Client: Which surface of the target does this minibinder cover?

Consultant: It covers a largely hydrophobic patch formed by a helix and the edge of a neighbouring strand. The target is a haem-binding uptake Tiki superfamily ChaN domain-containing protein from an unclassified Nitrospira, possibly just one domain of it.

Client: Here is the target sequence: MSSPVRHLKEQTESPPMTVCARYDVLRALAHASGVEQITLWAIPNKKYQVSFRIKNQEHEWYLSTLRNKAKPRAFVNLGAAAHIAYGIAQAPIMIVNMSKALQK

And here is the 74-residue starting binder: SNPDDPYEIIVLISLDGKPVPIPLDIKKGASIKEQFEGLMEVMRIVEAHIKKLEEENGGPVDAVFIIPRRKVPN

Structure prediction before any mutation:
């Protein structure tokens, strides 16, 4: 089994565009296909976005806002992001990715 | 997919690409359904450890891995 750090490095290369869906759509996709990974992305100002790596999908899917299905929802705390993510689907690994907050 | 199976949560923090395990007191094999309440506590612990490690000059934290594993009964 590959190390968790190597798994992170391989999974941080997301597609060039953000693909989003509302909660109910994401949950339906996740239940139909299964989720390989949940990522909680730390972004500036101590906020978090949530994405799902869904089996047989080319894109990593972000949870959108209710009002705008093209805009990723931002959560003010990590626990809230994790809670919503587990309501959508469970995965064998959840990653809190700090790379975007570090601003390399 | 067996929500009643006992399992544990493993947490690893990545410091400069090197994994460092965080000890969690998960001595009872909590079911997945009980895990929901515990997830909030795990995430609070994770945030506290990130802050502590960055303050202690341990280098930047670049990721945290949260891995549920099923315990084999017996």
């Amino acid at each position: 089994m590959s190390s968790p750090v190597r798994h992170l490095k391989e999974q941080t290369e997301s597609p060039p565009m953000t693909v989003c869906a509302r909660y109910d759509v994401l949950r339906a996709l996740a239940h139909a296909s299964g989720v390989e990974q949940i990522t909680l992305w730390a972004i500036p100002n101590k906020k978090y976005q949530v994405s799902f790596r869904i089996k047989n999908q080319e894109h990593e899917w972000y949870l959108s806002t209710l009002r705008n299905k093209a805009k990723p929802r931002a959560f003010v705390n990590l626990g809230a992001a994790a809670h919503i993510a587990y309501g959508i689907a469970q995965a064998p690994i959840m990653i809190v990715n700090m790379s975007k907050a570090l601003q390399k | 997919s067996n929500p009643d199976d006992p399992y544990e949560i493993i947490v690893l923090i990545s410091l400069d690409g090197k994994p460092v395990p965080i000890p969690l007191d998960i001595k009872k094999g909590a079911s997945i359904k009980e895990q929901f309440e515990g997830l909030m506590e795990v995430m609070r612990i994770v945030e506290a450890h990130i802050k502590k490690l960055e303050e202690e000059n341990g280098g930047p934290v670049d990721a945290v891995f949260i891995i549920p594993r099923r315990k084999v009964p017996n």

Consultant: Every structure and binding outcome here is computed, and none is measured. The binder's helix lies against target Leu78, Gly79, Ala82, His83 and Tyr86, while its third strand pairs with the backbone of target Met94 and Val96. Each round edits the parent sequence, meaning the best design so far.

Client: The first round changes Asp62 to Trp and Phe65 to Trp. Asp62, in a loop, shares a backbone hydrogen bond with target Met98, and Phe65, on the pairing strand, rests on target Ile95. Is predicted binding better, worse or the same?

Consultant: Far worse. The variant has no reliable placement. Two bulky indoles may disturb the strand pairing, but their effects can't be separated.

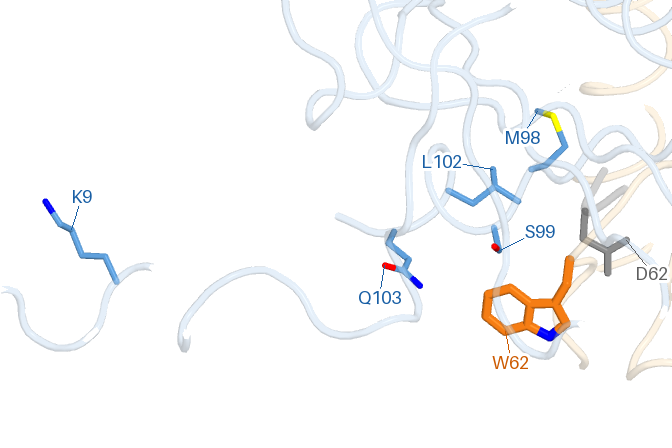
Asp62 to Trp, with the old side chain gray, the new one orange, and target residues including Met98, Ser99 and Leu102 blue. Each close-up shows one of several predicted models, with close polar atoms joined by dashes; the description keeps to bonds found in a majority of the models.

Client: Take Gly17 to Asn and Ile67 to Tyr. Gly17, on the second strand, has no lasting contact, and Ile67 lies against target Ile93. Would these hurt the modelled grip?

Consultant: Yes, they would weaken it. Tyr67 still meets target Ile93, and Asn17 just grazes target Leu8, so the contacts don't explain the loss.

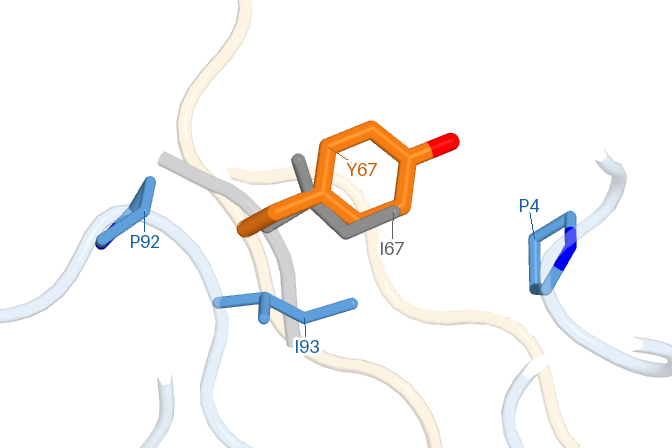
Ile67 to Tyr, beside target Pro92 and Ile93.

Client: Binder Pro60 sits in a loop against target Leu102. Does Pro60 to Ile compromise predicted binding?

Consultant: No, it roughly matches the parent sequence, which stays. Ile60 has no stable partner, suggesting that the old contact matters little.

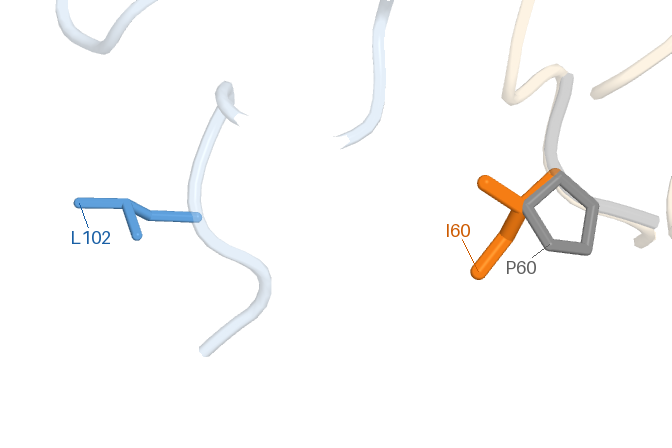
Pro60 to Ile, with target Leu102.

Client: How does Glu47 to Tyr with Asp62 to Tyr compare? Glu47, on the helix, touches target Leu78, and Asp62 has its backbone bond to target Met98.

Consultant: Binding is predicted to be far worse, with no dependable binding mode. Either ring might fit poorly, and neither can be blamed alone.

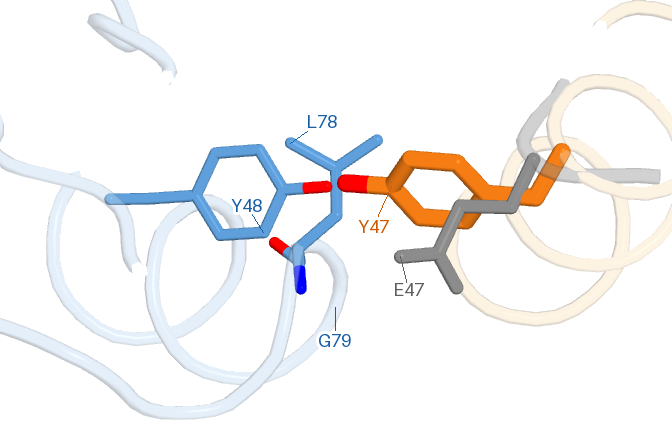
Glu47 to Tyr, overlaid on the parent's pose near target Tyr48, Leu78 and Gly79.

Client: Would Lys28 to Glu with Pro68 to Phe loosen the grip? Lys28 is a loop residue without a regular partner, and Pro68 ends the pairing strand against target Pro92.

Consultant: Yes, weaker binding is expected, and the binder's position becomes uncertain. Proline restricts the backbone, so losing it may loosen the strand's end, though the charge reversal could also matter.

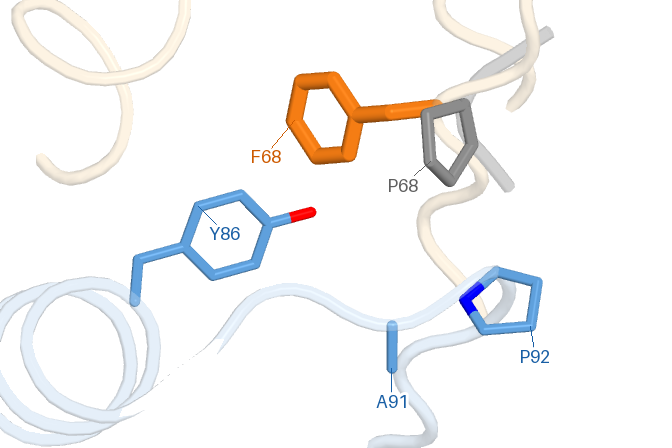
Pro68 to Phe, overlaid on the parent's pose near target Tyr86, Ala91 and Pro92.

Client: Does Asp4 to Asn, at a loop position with no persistent target contact, compromise binding?

Consultant: No, the prediction is about the same. Asn4 doesn't engage the target either, so this charge seems unimportant. The edit isn't carried forward.

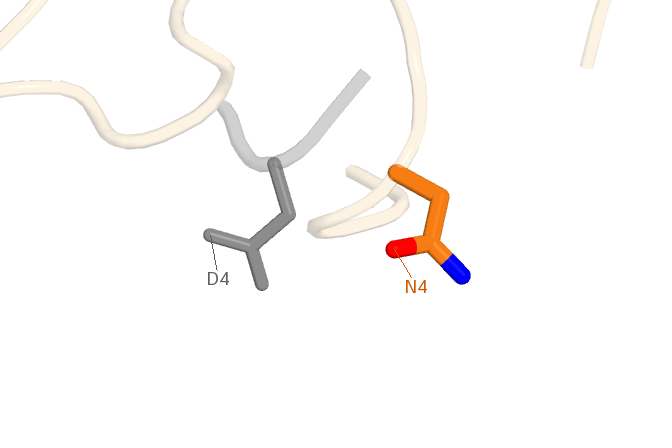
Asp4 to Asn, with the old binder overlaid on the new pose and no target residue near enough to draw.

Client: Binder Ala63, just before the pairing strand, brushes target Ile95, Val96 and Met98. Is Ala63 to Val better, worse or the same?

Consultant: Worse, by prediction, and no clear docking emerges. Valine branches close to the backbone and may crowd the spot where the chains come together.

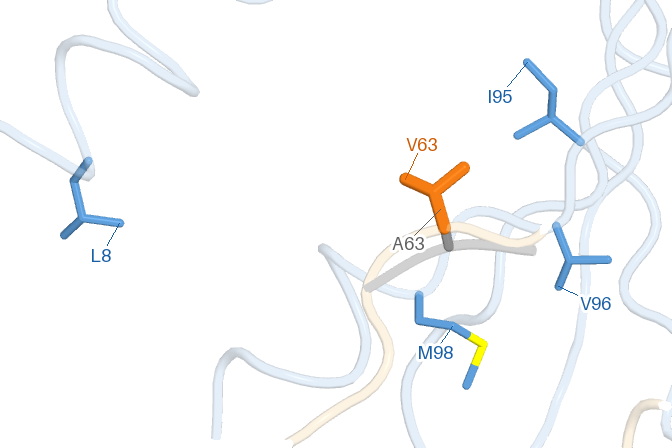
Ala63 to Val, near target Ile95, Val96 and Met98.

Client: Consider Met40 to Asn and Val64 to Ser. Met40, on the helix, covers target Gly79 and His83, while Val64 both touches target Val96 and pairs with its backbone. Would the grip suffer?

Consultant: Yes, the computed grip weakens, and the binder shifts. Asn40 hydrogen-bonds to target Asn77 and the backbone of target Leu78 and Gly79, while Ser64 only skims target Val96 through Met98. The helix trades contacts, with Leu39 leaving target Tyr86 for target Leu78. The new polar bonds apparently don't repay the lost packing and pairing.

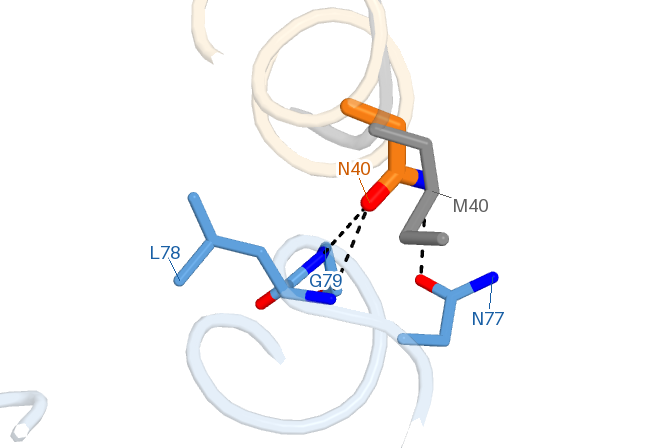
Met40 to Asn, with the old binder overlaid on the new pose near target Asn77, Leu78 and Gly79.

Client: On the binder's helix, Leu39 nestles against target Ala82 and Tyr86, and Ile50 just reaches target Met98. Does Leu39 to Trp with Ile50 to Phe compromise binding?

Consultant: Yes, predicted binding falls, and the complex has no trustworthy arrangement. The larger rings may keep the helix from seating.

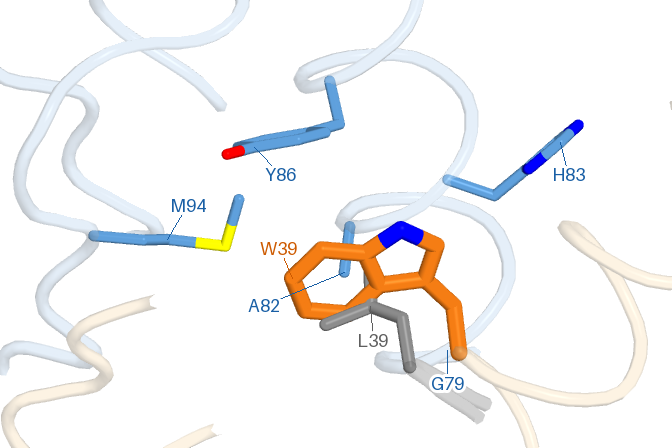
Leu39 to Trp, near target Ala82, His83, Tyr86 and Met94.

Client: Where does Asp62 to Ser with Phe65 to Ile rank? The old residues again meet target Met98 and Ile95, respectively.

Consultant: Far below the parent sequence in predicted binding, with no settled pose. Smaller residues fare as poorly here as the tryptophans, so bulk alone is an unlikely explanation. Something specific to Asp62, Phe65 or both seems to matter.

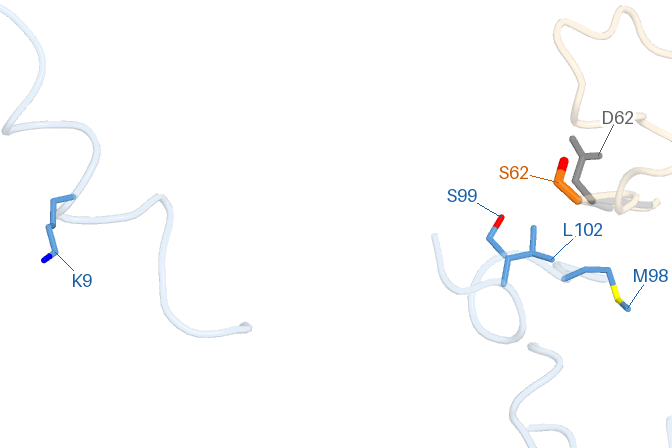
Asp62 to Ser, near target Met98, Ser99 and Leu102.

Client: Would Leu15 to Pro with Arg69 to Ile hurt the grip? Both are loop positions without consistent target contacts, and Arg69 directly follows the pairing strand.

Consultant: No, they improve the modelled grip, and both enter the parent sequence. Pro15 still has no partner, but Ile69 rests on target Pro92 and forms a backbone hydrogen bond with it. On the helix, Leu39, Met43 and Val46 gain contacts with target Met94, Leu40 and Leu78, respectively. Asp62 loses its backbone bond to target Met98, and Val64 lets go of target Val96. Isoleucine favors extended backbones, so it may lengthen the pairing and shift its register, meaning which residues face each other.

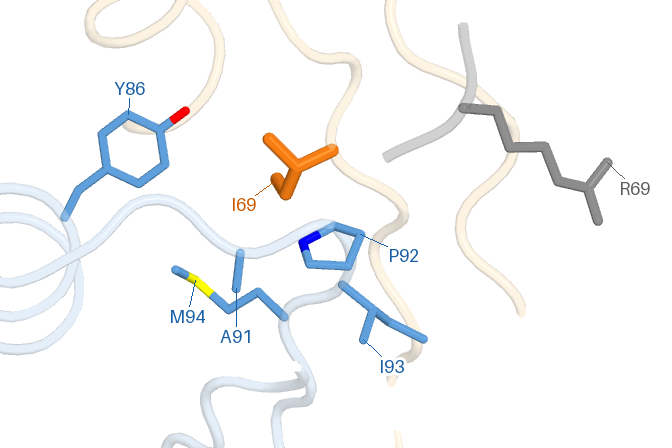
Arg69 to Ile, with the old binder overlaid on the new pose near target Ala91, Pro92 and Ile93.

Client: Does Ile69 to Arg alone, reverting the residue now against target Pro92, compromise binding?

Consultant: Yes, the prediction is far worse, and the binder can't be placed with confidence. Pro15 is still present, so the gain appears to depend on Ile69, which stays. A compact hydrophobic side chain probably suits the target's proline ring better than a long charged one.

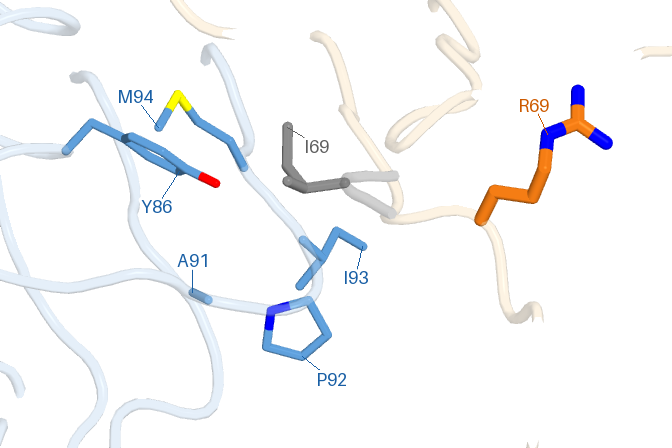
Ile69 to Arg, overlaid on the parent's pose near target Ala91, Pro92 and Ile93.

Client: Is Asp62 to Tyr with Ile69 to Ser better, worse or the same? Asp62 now hydrogen-bonds to target Ser99 and touches target Leu102, while Ile69 holds target Pro92.

Consultant: Far worse, as computed. Ser69 disengages, and Tyr62 hydrogen-bonds to target Thr12 and takes over the backbone bond to target Met98 from binder Ala63. Val64 and Phe65 return to target Val96 and Ile95. The strand seems to slip back to its starting register, which fits an anchoring role for Ile69, though both edits may contribute.

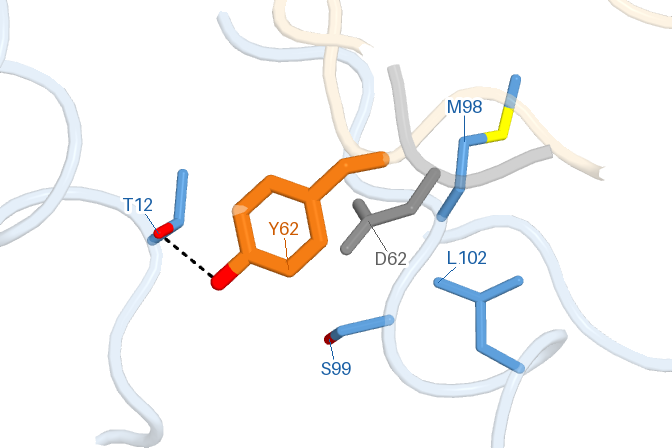
Asp62 to Tyr, near target Thr12, Met98, Ser99 and Leu102.

Client: Phe36, on the binder's helix, leans on target His83 and Tyr86. Would Phe36 to Tyr weaken the grip?

Consultant: No, predicted binding is far better, and Tyr36 joins the parent sequence. It keeps both contacts and adds a hydrogen bond to target His83. The hydroxyl likely supplies a polar interaction without sacrificing the ring's fit.

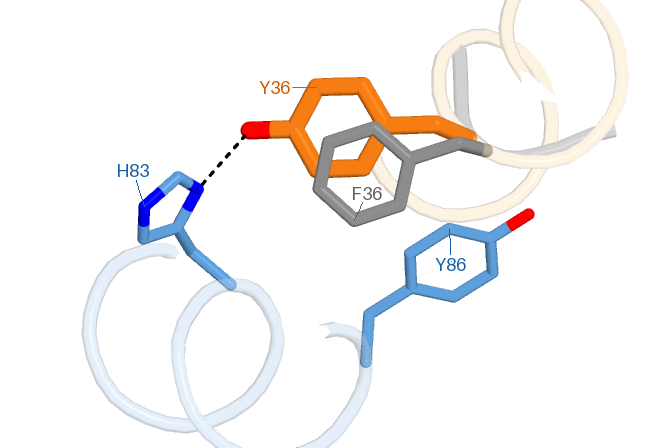
Phe36 to Tyr, beside target His83 and Tyr86.

Client: Does Leu39 to Phe with Phe65 to Glu compromise binding? Leu39 now touches target Tyr86 and Met94, and Phe65 lies on target Val96 and pairs with its backbone.

Consultant: Yes, expected binding drops sharply, and no convincing pose remains. A ring may crowd position 39, as tryptophan might, and glutamate would put a charge against hydrophobic target Val96. Either could be responsible.

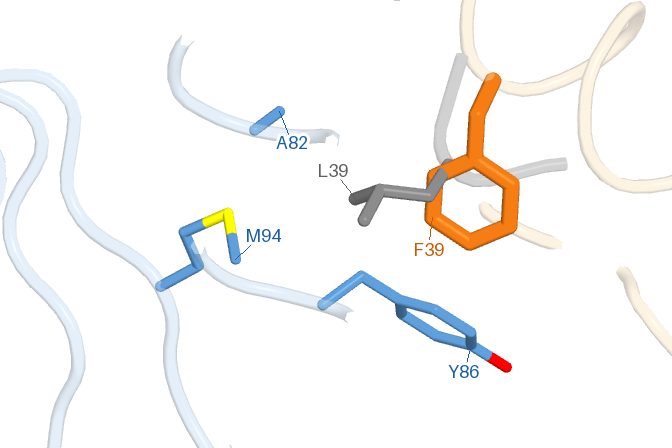
Leu39 to Phe, overlaid on the parent's pose near target Ala82, Tyr86 and Met94.

Client: How does Pro21 to Val with Ile32 to Lys compare? Pro21, on the second strand, has no sustained contact, and Ile32, on the helix, hydrogen-bonds through its backbone to target Tyr86.

Consultant: Predicted binding is about the same, so the parent sequence stands. Neither new residue holds the target, and binder Pro60 loses contact with target Ala101. These peripheral interactions appear dispensable.

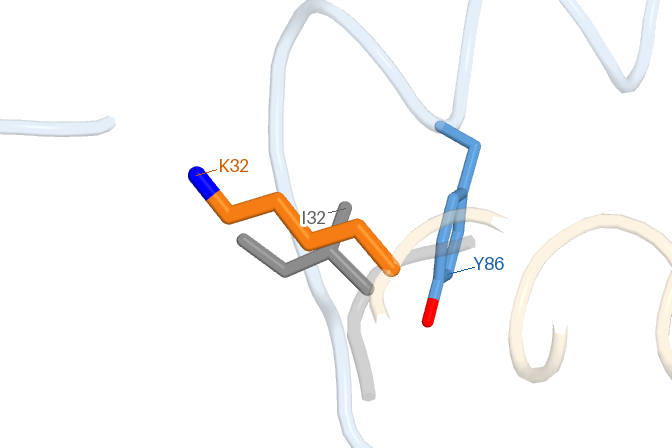
Ile32 to Lys, with target Tyr86.

Client: Which design comes out best overall?

Consultant: The one carrying Leu15 to Pro, Arg69 to Ile and Phe36 to Tyr. It is predicted to bind far better than the start, with a confidently modelled interface.

Its sequence is: SNPDDPYEIIVLISPDGKPVPIPLDIKKGASIKEQYEGLMEVMRIVEAHIKKLEEENGGPVDAVFIIPIRKVPN

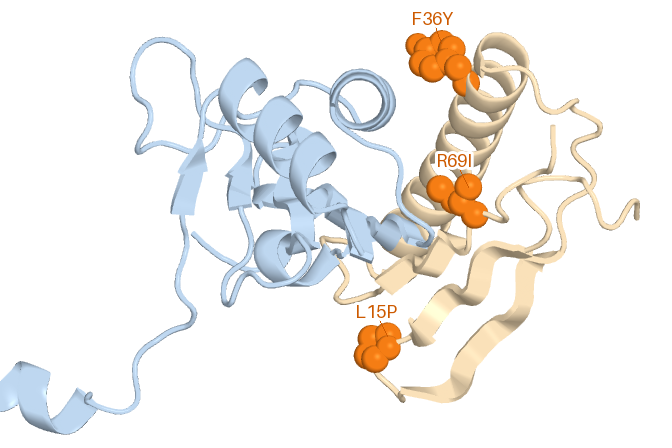
The final complex, with the target pale blue, the binder pale orange and side chains that differ from the start as orange spheres.

Client: So what does this target want from a binder?

Consultant: The predictions favor a paired strand beside a hydrophobic helix face. Binder Ala63, Phe65, Ile67 and Ile69 make backbone bonds to target Met98, Val96, Met94 and Pro92, respectively. Binder Leu39, Met40, Met43 and Val46 cover the patch around target Leu78, Ala82 and Met94 with nonaromatic hydrophobic side chains, and binder Glu54 forms a salt bridge with target Lys46.

The clearest preferences, each backed by a single edit, are tyrosine over phenylalanine at binder position 36, isoleucine over arginine at 69 and, in the starting design, small alanine over valine at 63. Paired edits argue more tentatively for keeping Asp62, Phe65 and Pro68, and for avoiding aromatic rings at 39 and polar replacements for hydrophobic contacts. Extra hydrogen bonds appear to help predicted binding when the packing around them is preserved.